# Side-chain replacements in a minibinder against a DUF3572 family protein

Target, DUF3572 family protein: MIDSTGHRISAEQAEEIATQALVQMTSDPEQVGRFLATSGIGPEAIRTAAAEPGFLAGVLEFYMSDEALLLAFCENAGIRPTMIAAARHVLAKDLPNDA

Starting minibinder, 78 residues: PSKEVEIMIKQIEIIIEKIKKGGNKEKGAIMEKVLKKIVKEDPEDKKNQDLLIFLLVIAAQLGDEEAIKELKEYLKNQ

Predicted starting complex, target first:
Amino acid sequence: MIDSTGHRISAEQAEEIATQALVQMTSDPEQVGRFLATSGIGPEAIRTAAAEPGFLAGVLEFYMSDEALLLAFCENAGIRPTMIAAARHVLAKDLPNDA
Amino acid sequence: PSKEVEIMIKQIEIIIEKIKKGGNKEKGAIMEKVLKKIVKEDPEDKKNQDLLIFLLVIAAQLGDEEAIKELKEYLKNQ
């Protein structure tokens, strides 16, 4: 089996997974508040943060830092946790520090 | 609700309709349901104000320029 290590998704699939996670977070307002606070979304950075490739990776990282949140999302969406890690990896490879 | 919150709610309603028309119908429907719940409960409650901001973040991530503008204005004035 190579799903966990050979699992490949496109940037579009990764974006869809992360956007679905973002939308799903709305079902838990306390998590929304925590995400906004830990994301450091400030006045100057708001347009940049929301449009940057790293934003969606950050959404998935937020989920991955909270196992219960991650597993609940995966169950609700029918997505395996390994797909979340794969999506984060794809979205994170375009970040400024990938060199 | 305050006039700032009422304006934000109306802008989010418009933005959600654009999202639904733009090919993100399912995501827009979820956002609309959340917005209606916020308005019915108490849009001045802190958790619901955080949700309003979060709806703008989602819309901005889906490429909505007006949502980006609204987020900038919100953070500038908080």

The site was a largely helical, hydrophobic surface. From binder helix 3, Phe54 lay among target Leu22, Met25, Thr26, Val32, Phe35 and Leu36, while binder Leu51, Val57, Ile58 and Gln61 covered the surface from target Pro29 to Leu56. Binder helix 2 supplied a salt bridge from Lys27 to target Glu16, and helix 4 met target Pro43, Ile46 and Arg47.

All structures and binding outcomes here were computed, not measured. Each variant was built on and compared with the reference, the best design up to that point.

## 1. p.Val39Lys + p.Lys72Met

The binder with p.Val39Lys + p.Lys72Met was a stronger predicted hit than the starting design. Position 39, on helix 2, had no stable target contact before or after. On helix 4, Met72 reached target Arg47, which Lys72 had not. Removing a positive charge beside an arginine may have helped, though neither replacement was tested alone. Elsewhere, binder Ile53 gained target Pro43 and binder Leu56 gained target Ile46, while binder Leu75 lost both. This variant became the reference.

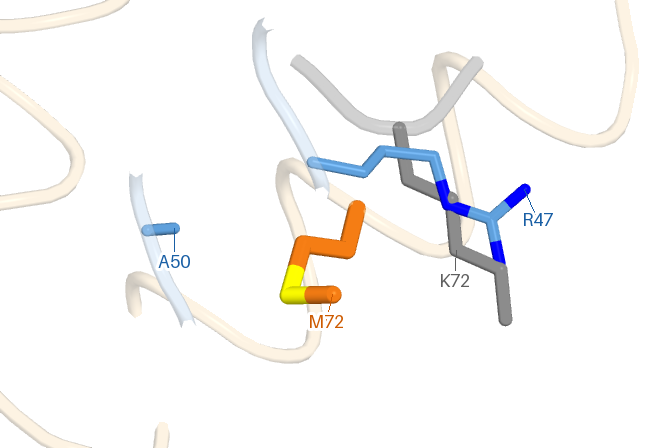
The p.Lys72Met site near target Arg47 and Ala50, with the old binder laid onto the new pose (old side chain gray, new orange, target residues blue). The close-ups each come from a single predicted structure, whose polar contacts are dashed; the description keeps to bonds found in a majority of the models.

## 2. p.Phe54Lys

With p.Phe54Lys, the modelled complex seemed far more loosely bound. Phe54 had sat among target Leu22, Met25, Thr26, Val32 and Phe35, whereas the lysine variant could not be placed reliably. Trading an aromatic ring for a charge in this mostly nonpolar pocket was the likely cost.

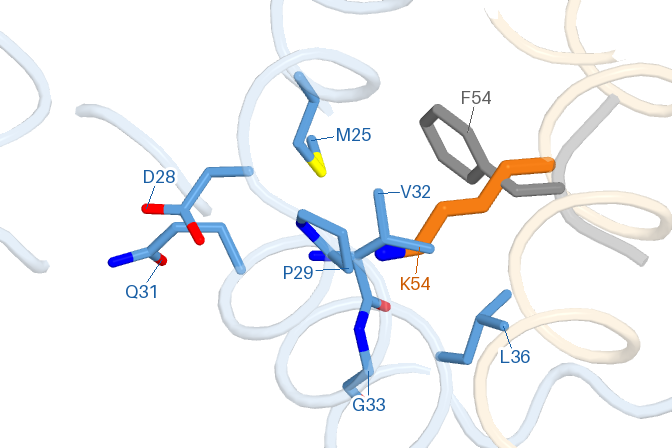
The p.Phe54Lys variant laid onto the earlier pose, near target Met25, Val32 and Leu36.

## 3. p.Ile53Val + p.Gln61Val

The pair p.Ile53Val + p.Gln61Val was predicted to improve binding. On helix 3, Val53 gave up the contacts of Ile53 with target Leu36, Gly42, Pro43 and Ile46. Val61 kept the glutamine's partners, target Leu22, Phe55 and Leu56, and binder Leu71 and Leu75 took over target Ile46 from binder Leu56. A shorter residue at 61 may have fitted more easily, but the two effects could not be separated. Both replacements were carried forward.

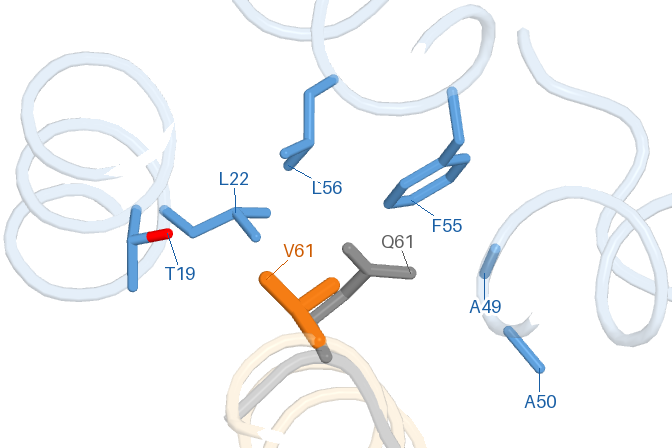
Close-up of p.Gln61Val with target Leu22, Phe55 and Leu56.

## 4. p.Lys27Ala + p.Leu75Gln

Once p.Lys27Ala + p.Leu75Gln was in the sequence, expected affinity was far lower. Lys27 had paired with target Glu16 and lain against Thr19 and Val23; binder Leu75 had covered target Gly42, Pro43 and Ile46. No dependable pose emerged. The lost charge, the polar amide at a nonpolar patch, or both could have been responsible.

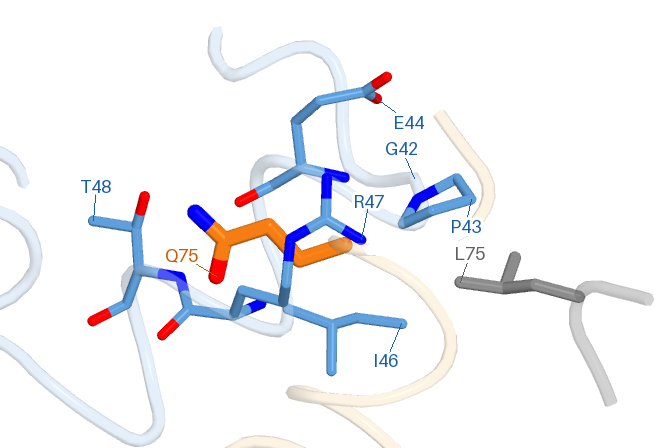
The p.Leu75Gln site, with the variant laid onto the earlier pose, beside target Gly42, Pro43 and Ile46.

## 5. p.Ile30Val

For p.Ile30Val, the computed verdict was a loss. Both residues reached target Val23 from helix 2. Binder Val53 gained target Leu36, Gly42 and Ile46, while binder Leu71 and Leu75 lost target Ile46. Valine, one carbon smaller, may have let the helices settle less favorably, though its own contact did not explain the result. Ile30 stayed.

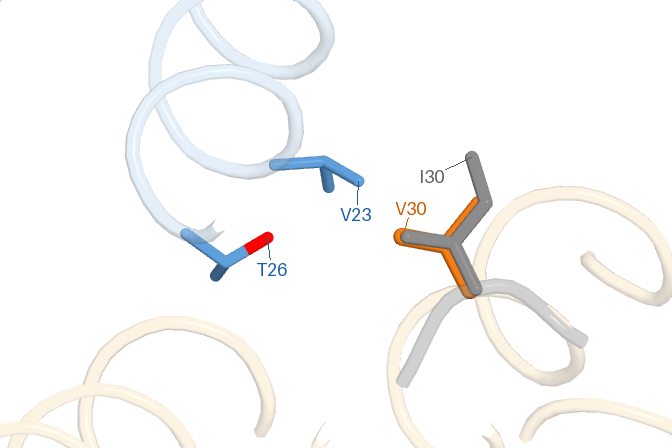
Close-up of p.Ile30Val with target Val23 and Thr26.

## 6. p.Leu62Phe + p.Leu75Ile

Against the target, the p.Leu62Phe + p.Leu75Ile form was predicted to perform far worse than the reference. Leu62, on helix 3, had rested on target Thr19, but Phe62 only grazed target Val23. Ile75 kept target Pro43 and lost Gly42 and Ile46. Both new residues were hydrophobic, which suggested a problem of shape at one or both positions.

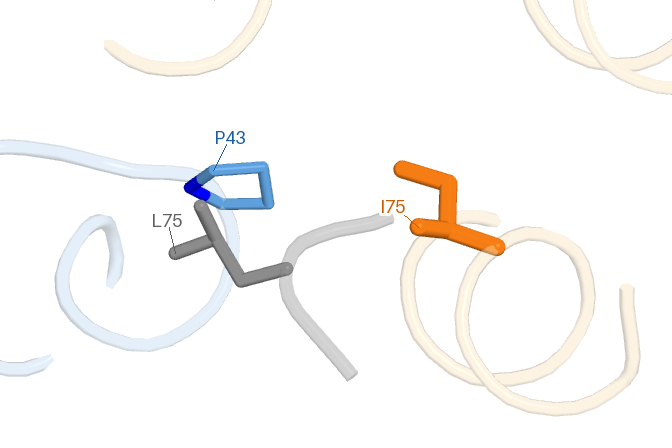
The p.Leu75Ile site beside target Pro43, with the old binder laid onto the new pose.

## 7. p.Phe54Lys + p.Val61Asn

The binder with p.Phe54Lys + p.Val61Asn was a far weaker predicted hit than the reference. Its placement was uncertain. Polar groups had replaced both the ring beside target Met25 and Phe35 and the valine beside target Phe55 and Leu56. Lys54 had already fared badly alone, so little could be inferred about Asn61.

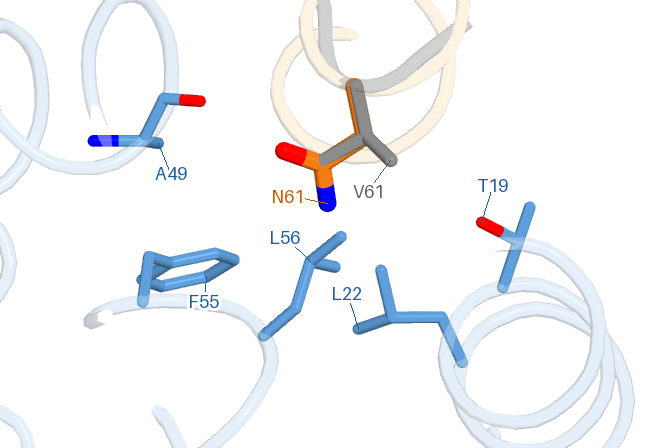
The p.Val61Asn site, with the variant laid onto the earlier pose, near target Leu22, Phe55 and Leu56.

## 8. p.Ile58Lys

With p.Ile58Lys, the computed complex looked much more loosely bound. Ile58, one helical turn from binder Phe54, had covered target Leu22 and Val23; with lysine, no trustworthy arrangement was found. Those aliphatic side chains offer no partner for an ammonium group, so stripping water from it was probably costly.

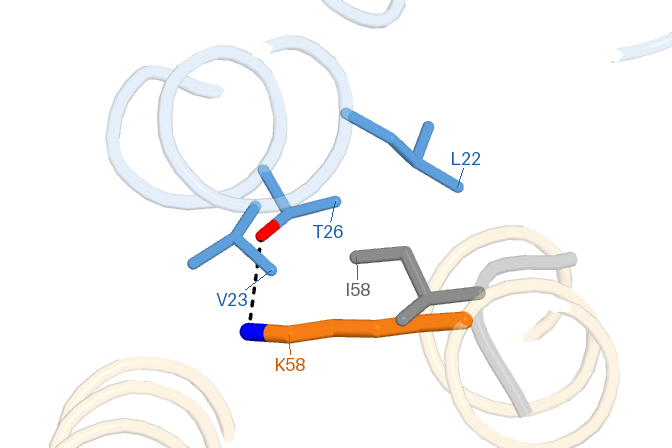
Close-up of p.Ile58Lys with target Leu22, Val23 and Thr26.

## 9. p.Lys27Ile + p.Leu51Phe

The pair p.Lys27Ile + p.Leu51Phe was predicted to impair binding severely. The binding geometry was left unresolved. Isoleucine could not reproduce the salt bridge to target Glu16, and phenylalanine may have been too bulky where Leu51 had met target Pro29 and Val32. Either change might have sufficed.

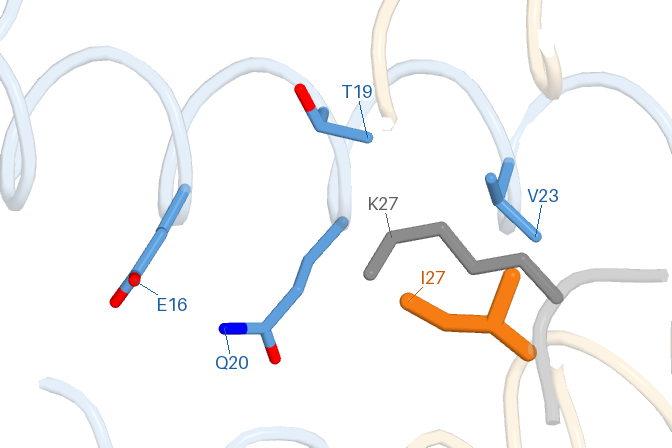
Close-up of p.Lys27Ile with target Glu16, Thr19 and Val23.

## 10. p.Leu51Arg + p.Leu62Glu

Once p.Leu51Arg + p.Leu62Glu was introduced, predicted affinity fell sharply. Leu51 had contacted target Pro29 and Val32, and binder Leu62 had met target Thr19. The variant had no reliable placement. Charged groups probably suited one or both leucine sites on helix 3 poorly.

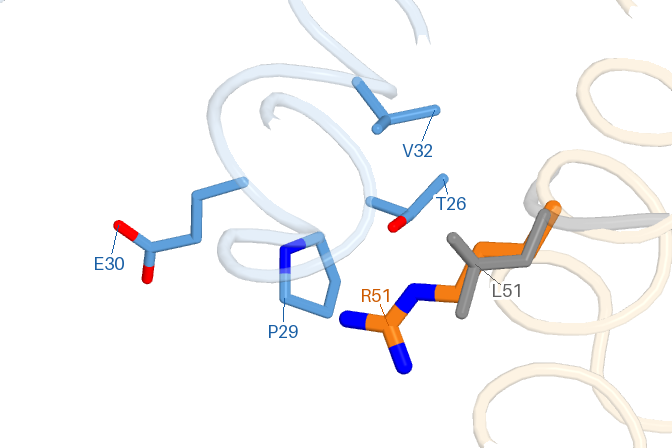
The p.Leu51Arg site, with the variant laid onto the earlier pose, near target Pro29, Glu30 and Val32.

## 11. p.Val61Met

For p.Val61Met, the computed verdict was a large loss. Met61 kept target Leu22, Phe55 and Leu56 and added Ala50, but the binder moved. Its Phe54 and Val57 gained target Ile46, while its Val57 lost target Phe55 and its Asp50 lost target Leu36. The longer side chain apparently pushed helix 3 out of position, so an added contact did not mean a better fit.

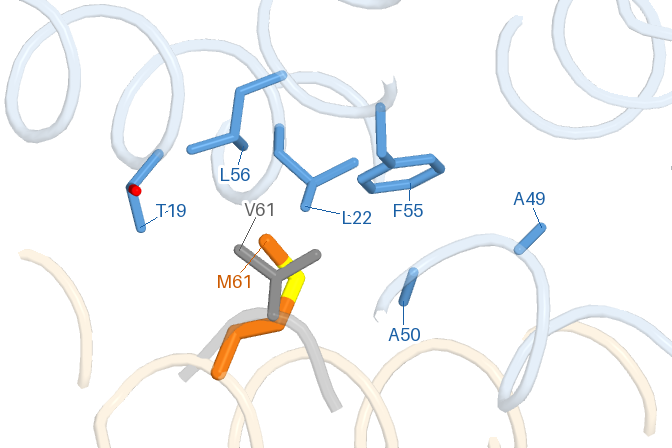
Close-up of p.Val61Met with target Leu22, Ala50, Phe55 and Leu56.

## 12. p.Leu62Gln + p.Leu71Lys

The p.Leu62Gln + p.Leu71Lys form performed far worse than the reference in the prediction. Gln62 still met target Thr19. On helix 4, Lys71 lacked the leucine's contact with target Ile46, and binder Leu75 lost it too, although binder Val53 and Val57 gained it. A loosened helix 4 was a plausible cause, but a cost from Gln62 could not be excluded.

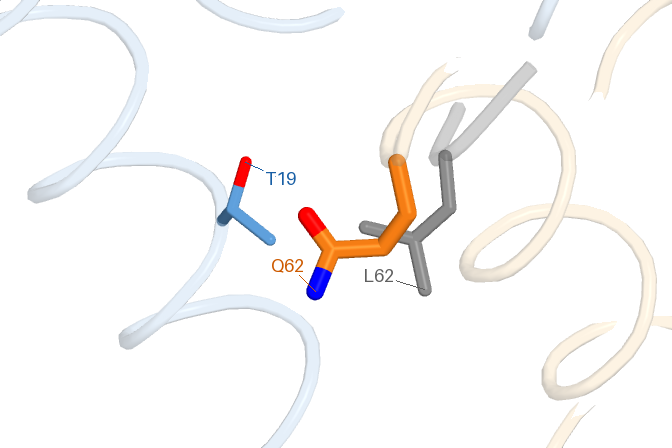
Close-up of p.Leu62Gln with target Thr19.

## 13. p.Phe54His

The binder with p.Phe54His was a much weaker computed hit than the reference. It could not be positioned with confidence. Histidine kept a flat ring, but a smaller and more polar one, suggesting that aromatic character alone did not satisfy the pocket around target Leu22, Met25 and Phe35.

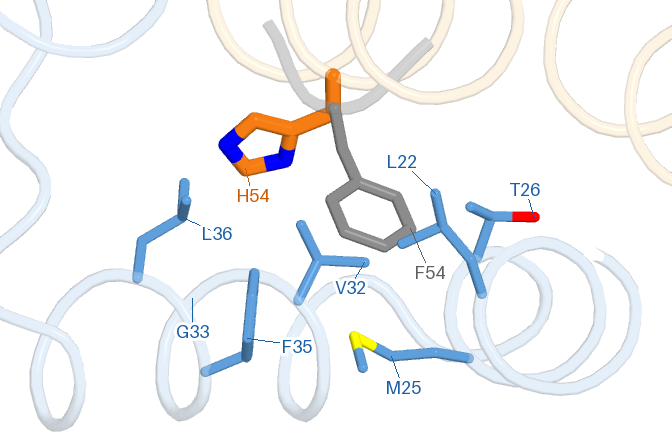
Close-up of p.Phe54His with target Leu22, Met25, Val32 and Phe35.

## 14. p.Phe54Lys + p.Leu71Tyr

With p.Phe54Lys + p.Leu71Tyr, the modelled complex seemed far less tightly bound. Phe54 had filled its pocket and Leu71 had leaned on target Ile46, but the new contacts could not be established. Lys54 could have accounted for the loss by itself, leaving the effect of tyrosine unknown.

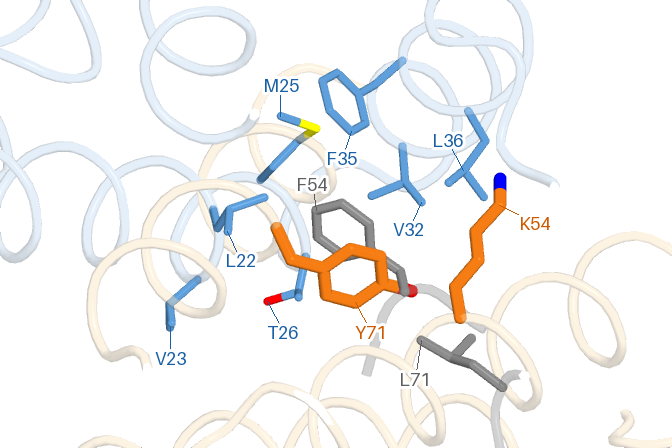
The p.Phe54Lys + p.Leu71Tyr variant laid onto the earlier pose, with target Leu22, Met25, Val32 and Phe35.

## 15. p.Val61Ser

The replacement p.Val61Ser was predicted to improve binding. Val61 had sat against target Leu22, Phe55 and Leu56; Ser61 only brushed these, along with target Thr19 and Ala49. Meanwhile, binder Val53 gained target Leu36 and binder Leu56 gained target Ile46. Together with the glutamine and methionine results, this suggested that a small residue at 61 let the rest of helix 3 seat better. This variant became the reference.

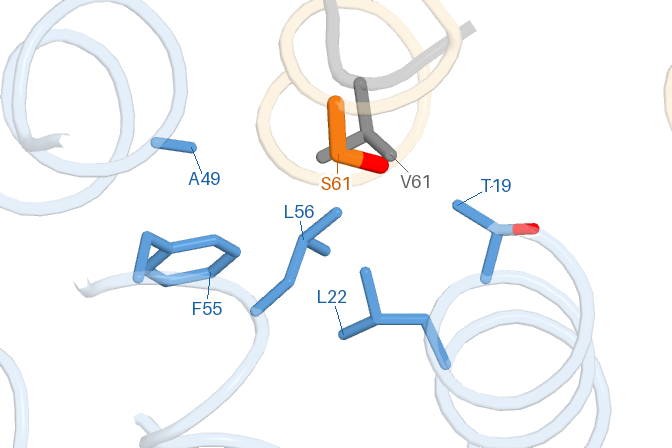
Close-up of p.Val61Ser with target Thr19, Leu22, Ala49, Phe55 and Leu56.

## 16. p.Asp50Glu + p.Phe54Leu

Once p.Asp50Glu + p.Phe54Leu was in place, expected affinity was much lower. Asp50, on helix 3, had lain against target Gly33 and Leu36, and the variant gave no convincing pose. Glutamate may have been too long for that spot, or leucine, though hydrophobic, may have underfilled the Phe54 pocket.

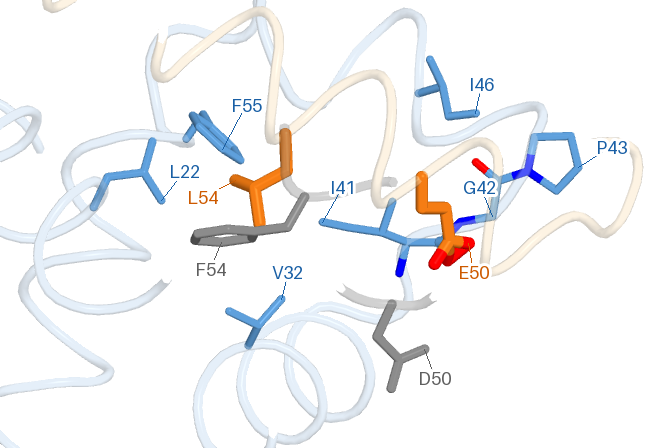
Close-up of p.Asp50Glu + p.Phe54Leu with target Leu22, Val32, Ile46 and Phe55.

## 17. p.Phe54Val + p.Ile58Met

For p.Phe54Val + p.Ile58Met, the predicted verdict was a heavy loss. The original residues had jointly covered target Leu22, and their replacements left the complex poorly defined. Nonpolar chemistry was retained, so the smaller valine or the more flexible methionine probably spoiled the fit.

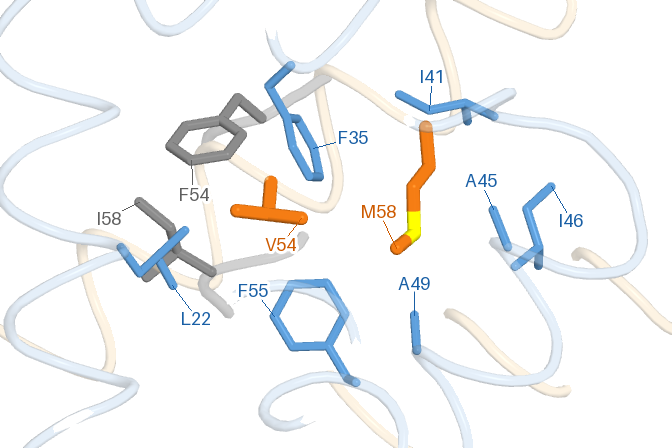
Close-up of p.Phe54Val + p.Ile58Met with target Leu22, Phe35, Ile46 and Phe55.

## 18. p.Leu51Glu + p.Ile58Leu

Against the target, the p.Leu51Glu + p.Ile58Leu form was computed to perform far worse than the reference. Leu51 had met target Thr26, Pro29 and Val32, and binder Ile58 had met target Leu22 and Val23. The new pose was too uncertain to read. The charge at 51 was the larger chemical change, but altered branching at 58 may also have mattered.

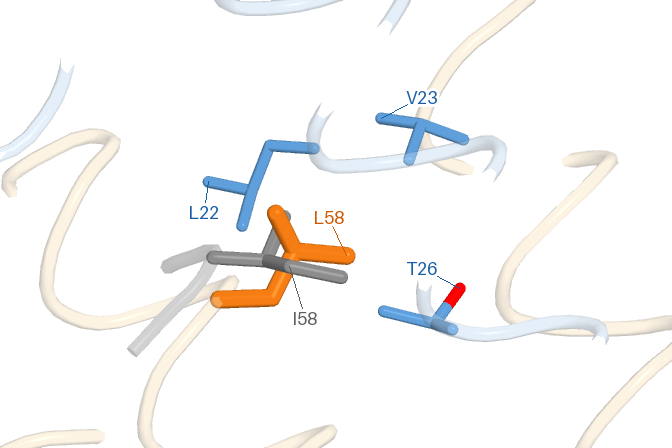
Close-up of p.Ile58Leu with target Leu22, Val23 and Thr26.

## 19. p.Lys27Asn + p.Phe54His

The binder with p.Lys27Asn + p.Phe54His was a far weaker predicted hit than the reference. Asn27 lost the salt bridge to target Glu16 and only skimmed target Thr19, while His54 retained just target Val32. The binder shifted, and its Asp50, Leu62 and Leu75 lost target Leu36, Thr19 and Ile46, respectively. His54 had been damaging alone, so the share due to Asn27 remained unclear.

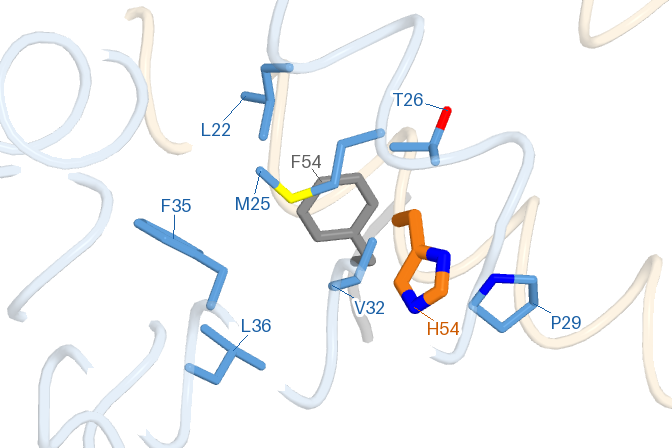
Close-up of p.Phe54His with target Leu22, Met25, Val32 and Phe35.

## The resulting design

Best overall sequence: PSKEVEIMIKQIEIIIEKIKKGGNKEKGAIMEKVLKKIKKEDPEDKKNQDLLVFLLVIAASLGDEEAIKELMEYLKNQ

This was variant 15, carrying p.Val39Lys + p.Ile53Val + p.Gln61Ser + p.Lys72Met relative to the start. It was predicted to bind far better than the starting design, and its interface was modelled with confidence.

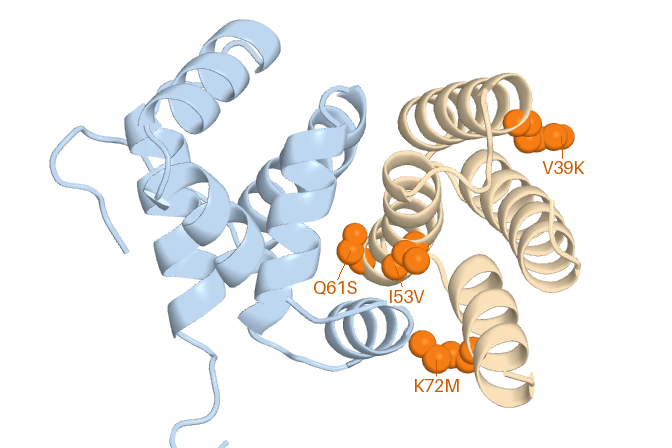
The whole final complex, with the target pale blue, the binder pale orange and the side chains that differ from the start as orange spheres.

## What this target wanted from a binder

The predictions favored a closely fitted, hydrophobic face on binder helix 3, with Phe54 in the pocket formed by target Leu22, Met25, Thr26, Val32 and Phe35, and binder Ile58 over target Leu22 and Val23. At binder position 61 they favored a small side chain, with serine ahead of valine and methionine far behind. At position 30, isoleucine beat valine opposite target Val23.

Paired replacements gave less direct support for keeping binder Lys27 opposite target Glu16, and binder leucines at 51, 62, 71 and 75, the last two against target Ile46. Binder Lys39, Val53 and Met72 were likewise favored only as parts of pairs.

The predictions argued against lysine at binder position 54 or 58, histidine at 54, and a long side chain at 61. Even exchanges among hydrophobic residues often lowered predicted binding, so the favored side chains matched the target surface in size and shape as well as in polarity.